Researcher: The target is a cupin domain protein from Pseudomonadota, and the binder is a 94-residue minibinder.

Target: MPFIDLDEVCEEFVTPKHSTAFGRLVTGEQVELGVLRYKKGEGAEPHQHPHEQIFLVLSGVVRATLGGEVRDLHKGQVMHVPPNLLHGIRILEDAEVISAKGIVDGVGHRI

Starting design: NYEKAKAEKREAVKQVRDLSEALFRALQGGDKKKLKKVLKNFKKEMKKLEKEYEKKVKKAKNDPELFALAADMLSQIRRVKKNNSQYVEEYLSQ

The two are predicted to dock like this:
């Protein structure tokens, strides 16, 4: 369907073996959009993947590690993760984010 | 009656969210006996929703808009049921 209402998309654990991300996925052919939420204390352990990824914080506070640099991201702030760069996150205040991720071998967020 | 079906779908999405969140919280709690009980309830309720939407898909065969709406929801119900159940069952087998 070319027009999607997020209220009609079920939430799921998107990468339960690697992170606590819980939310909705809209999967295209080359990109996938995630509307994800995290509770304080949750996150993703440092990892890397061939997928390019862009994280936008809509609410809350996300401590991001990207290639050894650490920054606390607030509403309106973005982290750009190039392919294969080590990164991780820790949630400091309950957060909602938009995650745009490339699709590699038919898989986006569900790695 | 497309708008009514959309509202029903949104309520079903909320129910799936609540069931999945209960499962996730039980997983975080670390009590495997409680997690087994919550998993059983998750599977039971997801199966009820699946059967409900199988009927809606069948009833909507001659209405392309209603059919698309119901078939999409059925697909999502099946995916969430499978993925959450498999993950938790794998966790419990450790």
């Amino acid at each position: 369907m070319p027009f999607i209402d997020l209220d009609e998309v079920c939430e799921e654990f998107v990468t339960p073996k690697h992170s606590t991300a819980f939310g909705r996925l809209v999967t295209g052919e080359q990109v996938e959009l995630g509307v994800l939420r995290y509770k304080k204390g949750e996150g993703a352990e440092p990892h890397q993947h061939p997928h390019e990824q862009i994280f936008l914080v809509l609410s809350g506070v996300v401590r991001a590690t990207l290639g050894g640099e650490v920054r606390d991201l607030h509403k309106g702030q973005v982290m750009h993760v190039p392919p294969n760069l080590l990164h991780g996150i820790r949630i400091l205040e309950d957060a909602e984010v938009i995650s745009a991720k490339g699709i590699v071998d038919g898989v986006g967020h569900r790695i | 009656n497309y708008e009514k079906a959309k509202a029903e779908k949104r309520e079903a999405v909320k129910q799936v969210r609540d069931l999945s969140e209960a499962l996730f919280r039980a997983l975080q709690g670390g009590d495997k006996k409680k997690l087994k009980k919550v998993l059983k309830n998750f599977k039971k309720e997801m199966k009820k929703l699946e059967k409900e939407y199988e009927k809606k898909v069948k009833k909507a065969k001659n209405d392309p808009e209603l059919f698309a709406l119901a078939a999409d929801m059925l697909s999502q119900i099946r995916r969430v049921k499978k993925n959450n159940s498999q993950y938790v069952e794998e966790y419990l087998s450790q």

How does it sit?

Modeller: Every structure and binding effect here is a prediction, not a measurement. Binder helices 1 and 3 lie against a loop near the target's N-terminus, rich in acidic residues and carrying C10 and F13. Helix 1 also reaches the target's strand residues F22 and R37.

Researcher: What does R17->M + E21->R do in helix 1?

Modeller: Predicted affinity holds steady, so the starting design remains the working design. M17 still touches target E11 without putting a positive charge near target R37. R21 trades a salt bridge with R37 for one with E11 and meets target F22, but now sits near R37 itself. The effects may cancel.

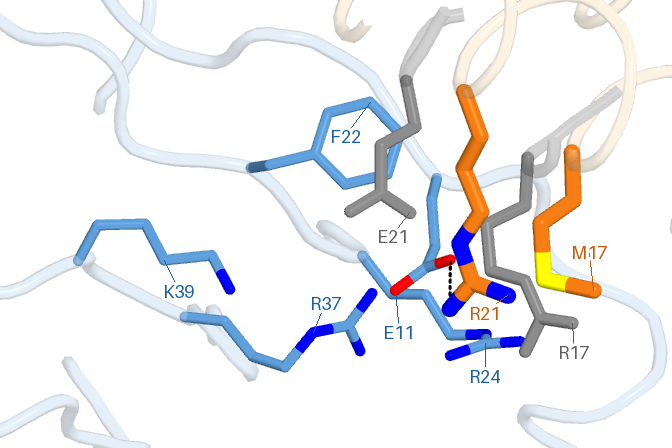
R17->M + E21->R near target E11, F22 and R37, with old side chains gray, new ones orange and target residues blue. In every panel, a dashed line is a polar contact in that particular model; some don't hold up in repeat predictions, and the text doesn't count them.

Researcher: And R17->N + N84->A?

Modeller: This variant comes out ahead in the prediction and becomes the working design. N17 hydrogen-bonds to the backbone and side chain of target E11 and avoids arginine's likely repulsion from target R37. In helix 3, A84 gives up asparagine's contact with target F13. The new bonds are a plausible cause, though neither swap is isolated.

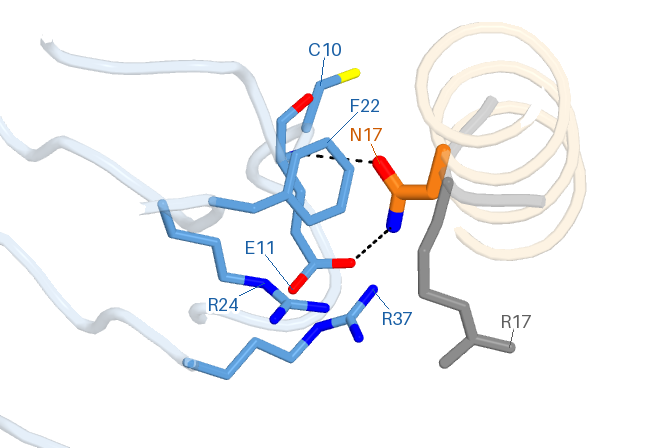
R17->N near target E11 and R37.

Researcher: What about E21->I?

Modeller: The prediction is about level, and E21 stays. Isoleucine exchanges the salt bridge to target R37 for contact with target F22, while binder F24 loses target T20. That bridge appears replaceable.

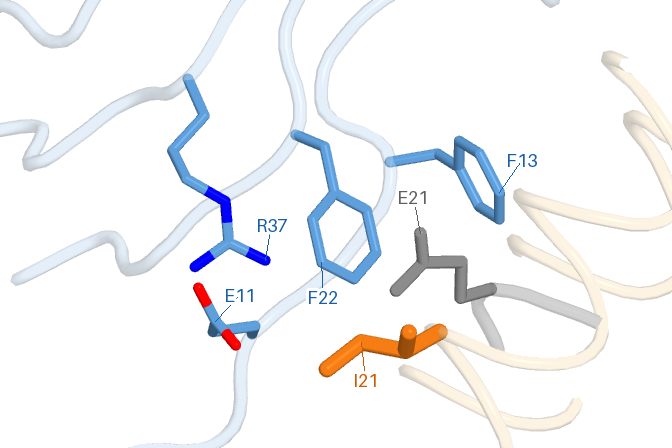
E21->I near target F22 and R37.

Researcher: How does K6->R + R10->K + Q28->R + I77->L fare?

Modeller: Predicted affinity increases, and all four swaps carry forward. In helix 1, R6 adds target D5 to its pairing with E8, while K10 keeps the bridge to D5 but drops the one to E8. R28 forms a salt bridge with target E42, which glutamine only grazed. Position 77 in helix 3 stays off the target. Better charge pairing may explain the shared gain.

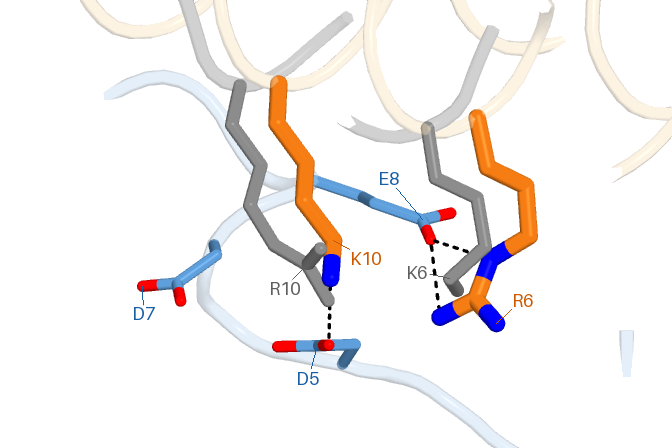
K6->R + R10->K near target D5, D7 and E8.

Researcher: What happens with V13->M + F24->M + L69->E + M73->I?

Modeller: It falls far behind in the prediction. M13 and M24 add contacts with target V9 and F22 respectively, and position 69 remains marginal. However, I73 in helix 3 loses target C10, as does binder V16, and binder K9 loses its bridge to target E8. The fit around that loop seems disturbed, though no single swap can be blamed.

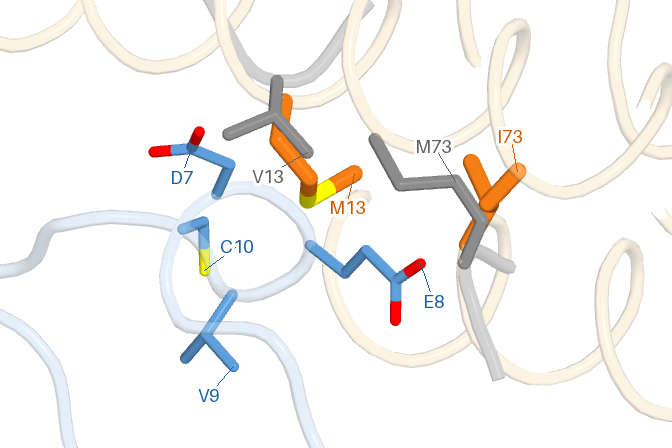
V13->M + M73->I near target E8, V9 and C10.

Researcher: And K9->A + V16->I + N17->D + D72->R?

Modeller: Predicted affinity decreases. A9 in helix 1 cannot reach target E8, and binder M73 slips off target C10, although I16 still touches it. D17 gains a salt bridge to target R24 but brings negative charge beside target E11. R72 in helix 3 meets target M1. The lost loop contacts may outweigh the additions.

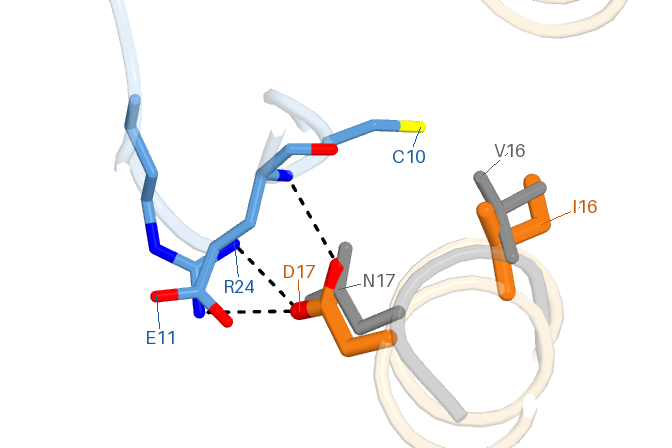
V16->I + N17->D near target C10, E11 and R24.

Researcher: What does F24->R do alone?

Modeller: It comes out ahead in the prediction and joins the working design. This helix 1 arginine keeps phenylalanine's contact with target F13 and adds F22, a hydrogen bond to the R37 backbone and a salt bridge to E42. Binder L27 and R28 also settle against target F13 and K39 respectively. A long chain with a charged tip apparently suits this mixed aromatic and polar patch, despite the positive R37 nearby.

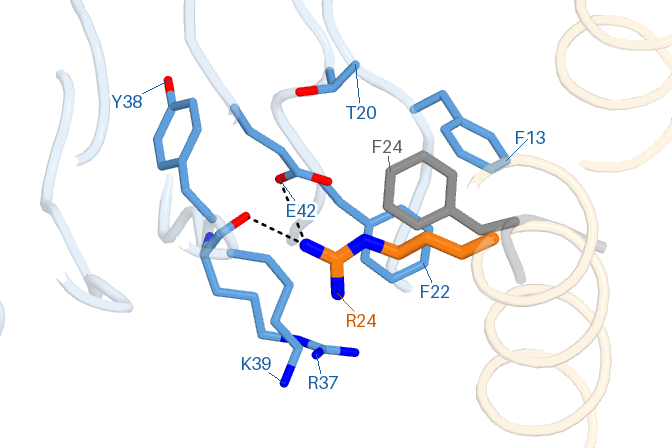
F24->R near target F13, F22, R37 and E42.

Researcher: What about N17->D by itself?

Modeller: Predicted affinity hardly moves, so N17 stays. Aspartate keeps the hydrogen bond to the target's E11 backbone. Its new bridge to target R24 may be offset by repulsion from E11's side chain.

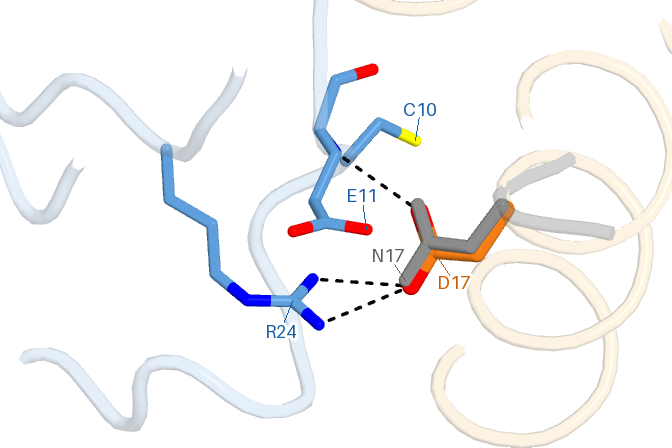
N17->D near target E11 and R24.

Researcher: And Q76->L in helix 3?

Modeller: Predicted affinity decreases sharply. Glutamine hydrogen-bonds to the backbone of target E8 and C10. Leucine touches target V9 and C10 but cannot make those bonds, and binder V13 and M73 lose contacts with the loop too. The amide likely holds this stretch in place.

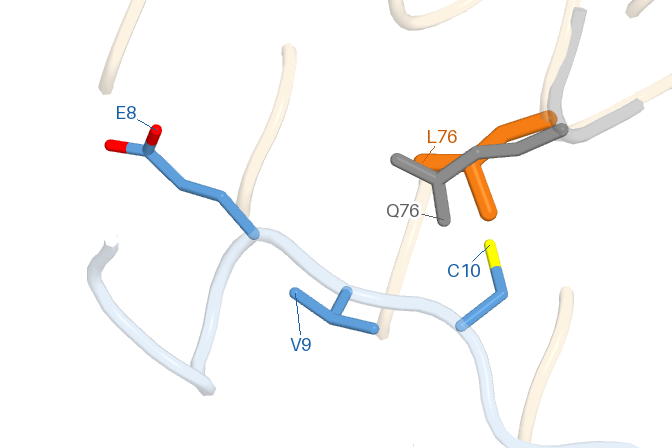
Q76->L near target E8, V9 and C10.

Researcher: How about K10->L + Y87->F?

Modeller: The variant draws level in the prediction and is not kept. L10 loses the bridge to target D5 but still rests against D7 and E8. F87 in helix 3 touches target F13 and P16, as tyrosine does. Neither that bridge nor the hydroxyl looks essential.

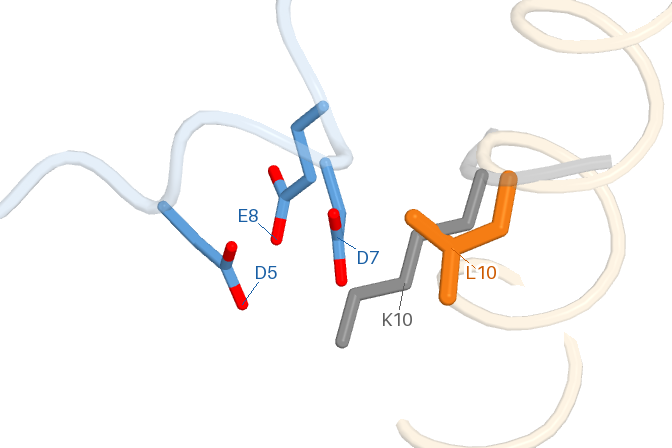
K10->L near target D5, D7 and E8.

Researcher: What comes of S20->I + E21->W in helix 1?

Modeller: This pair comes out behind in the prediction. I20 adds target F13 to serine's contact with F22. W21 lies against target F22 and R37 and hydrogen-bonds to E11, but the bridge to R37 goes. Binder R24 also loses its bond to the R37 backbone, so the added bulk may displace a useful neighbour.

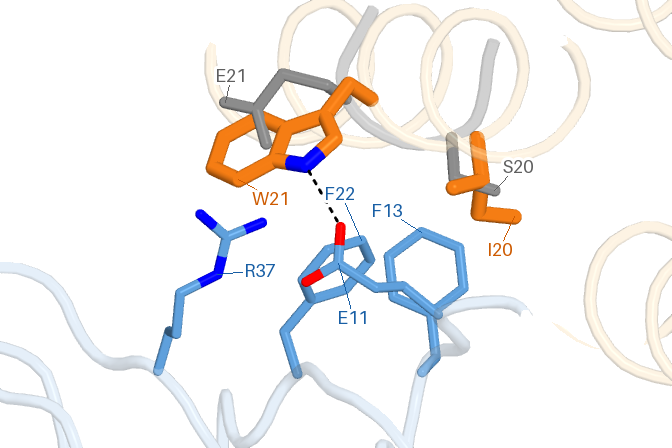
S20->I + E21->W near target E11, F13, F22 and R37.

Researcher: And R24->H + L27->I?

Modeller: Predicted affinity decreases. Histidine keeps target F13 but misses F22 and the R37 backbone, and offers E42 a hydrogen bond in place of a salt bridge. I27 touches target F13 as leucine does. Histidine's shorter reach and mostly neutral ring are the likelier cause.

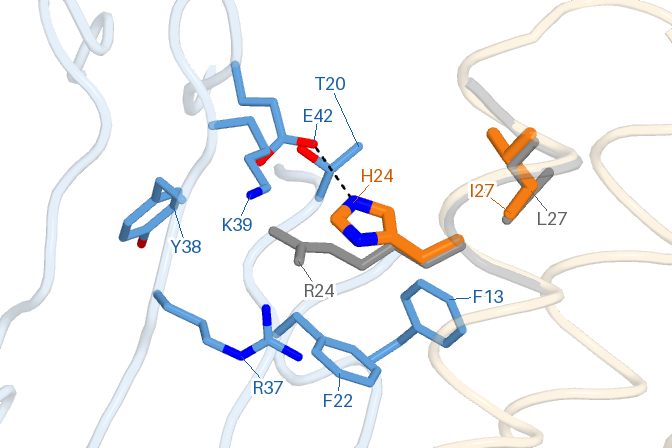
R24->H + L27->I near target F13, F22, R37 and E42.

Researcher: What does V13->F do in helix 1?

Modeller: The prediction puts it far behind. Phenylalanine meets the same target residues, E8, V9 and C10, yet binder R6 loses its bridge to target D5 and binder K9 loses E8 altogether. The ring probably pushes the loop away, which would also fit the earlier variant containing M13.

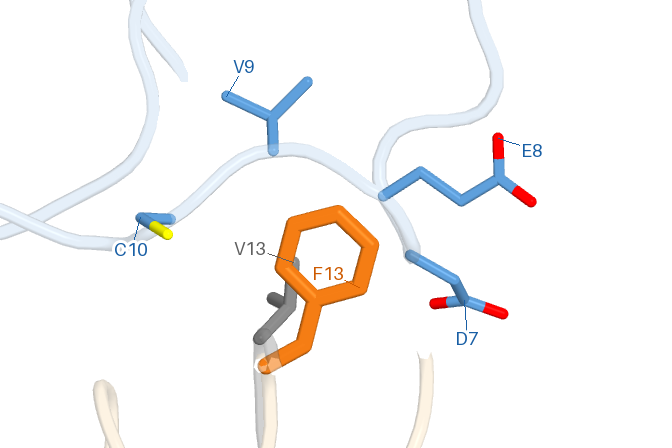
V13->F near target E8, V9 and C10.

Researcher: What about K9->R + Q76->K?

Modeller: Predicted affinity decreases. R9 bonds to the target's E8 backbone instead of pairing with its charge, K76 makes no lasting contact, and binder R6 loses target D5. Given the leucine result, removing Q76's backbone bonds is a likely contributor.

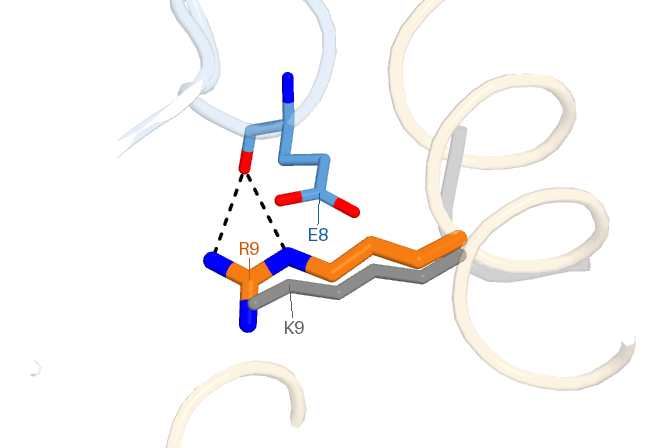
K9->R near target E8.

Researcher: And Y2->F + L23->K?

Modeller: It comes out behind in the prediction. Both helix 1 positions are peripheral: Y2 only brushes target M1, which F2 misses, and either residue at 23 skims target F13. Those contacts explain little, but binder L27 and A84, both against F13 in the working design, lose it, suggesting an indirect shift.

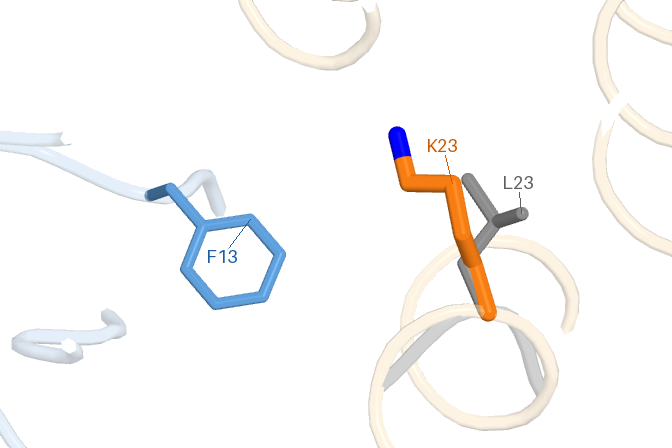
Y2->F is not drawn in this view of L23->K near target F13.

Researcher: How does R6->K + N17->E fare?

Modeller: Predicted affinity decreases. K6 keeps target E8 but loses D5. E17 bridges to target R24 and sits near E11's negative charge, as aspartate does, but also gives up the bond to E11's backbone. Either loss could matter.

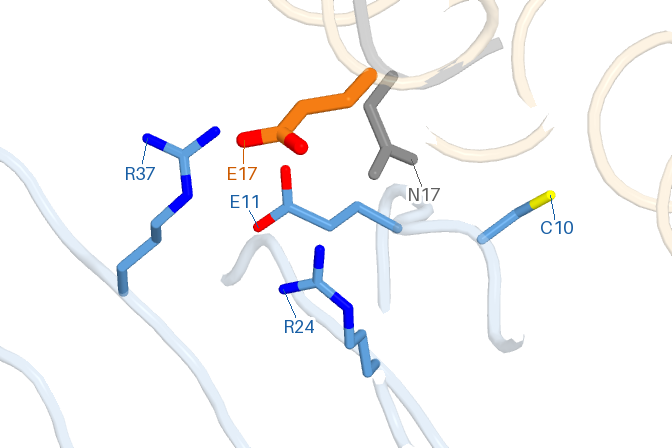
N17->E near target E11 and R24.

Researcher: Which design is best overall?

Modeller: The one carrying K6->R + R10->K + R17->N + F24->R + Q28->R + I77->L + N84->A. It comes out far ahead of the start in the prediction, with a confidently modelled interface.

Final design: NYEKARAEKKEAVKQVNDLSEALRRALRGGDKKKLKKVLKNFKKEMKKLEKEYEKKVKKAKNDPELFALAADMLSQLRRVKKNASQYVEEYLSQ

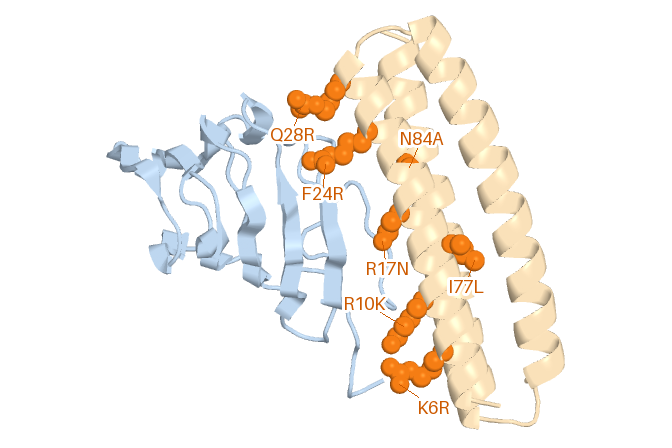
The final complex, with the target pale blue, the binder pale orange and side chains differing from the start as orange spheres.

Researcher: So what does this target want from a binder?

Modeller: The predictions favor a close fit to its acidic loop. Single swaps give the clearest evidence: a compact valine at binder position 13, a glutamine at 76 to bond with the loop's backbone, and an arginine at 24 to span the target's aromatic residues and reach E42.

Combined swaps suggest positive side chains at binder positions 6, 9 and 28 facing target D5, E8 and E42, and methionine at 73 against target C10. A short polar residue at 17 suits the target's E11 backbone, while binder positions 10, 21 and 87 tolerate some change.

The predictions argue against bulk at 13 or at 20 and 21 together, against losing the amide at 76, and against adding contacts at the expense of the loop's existing ones.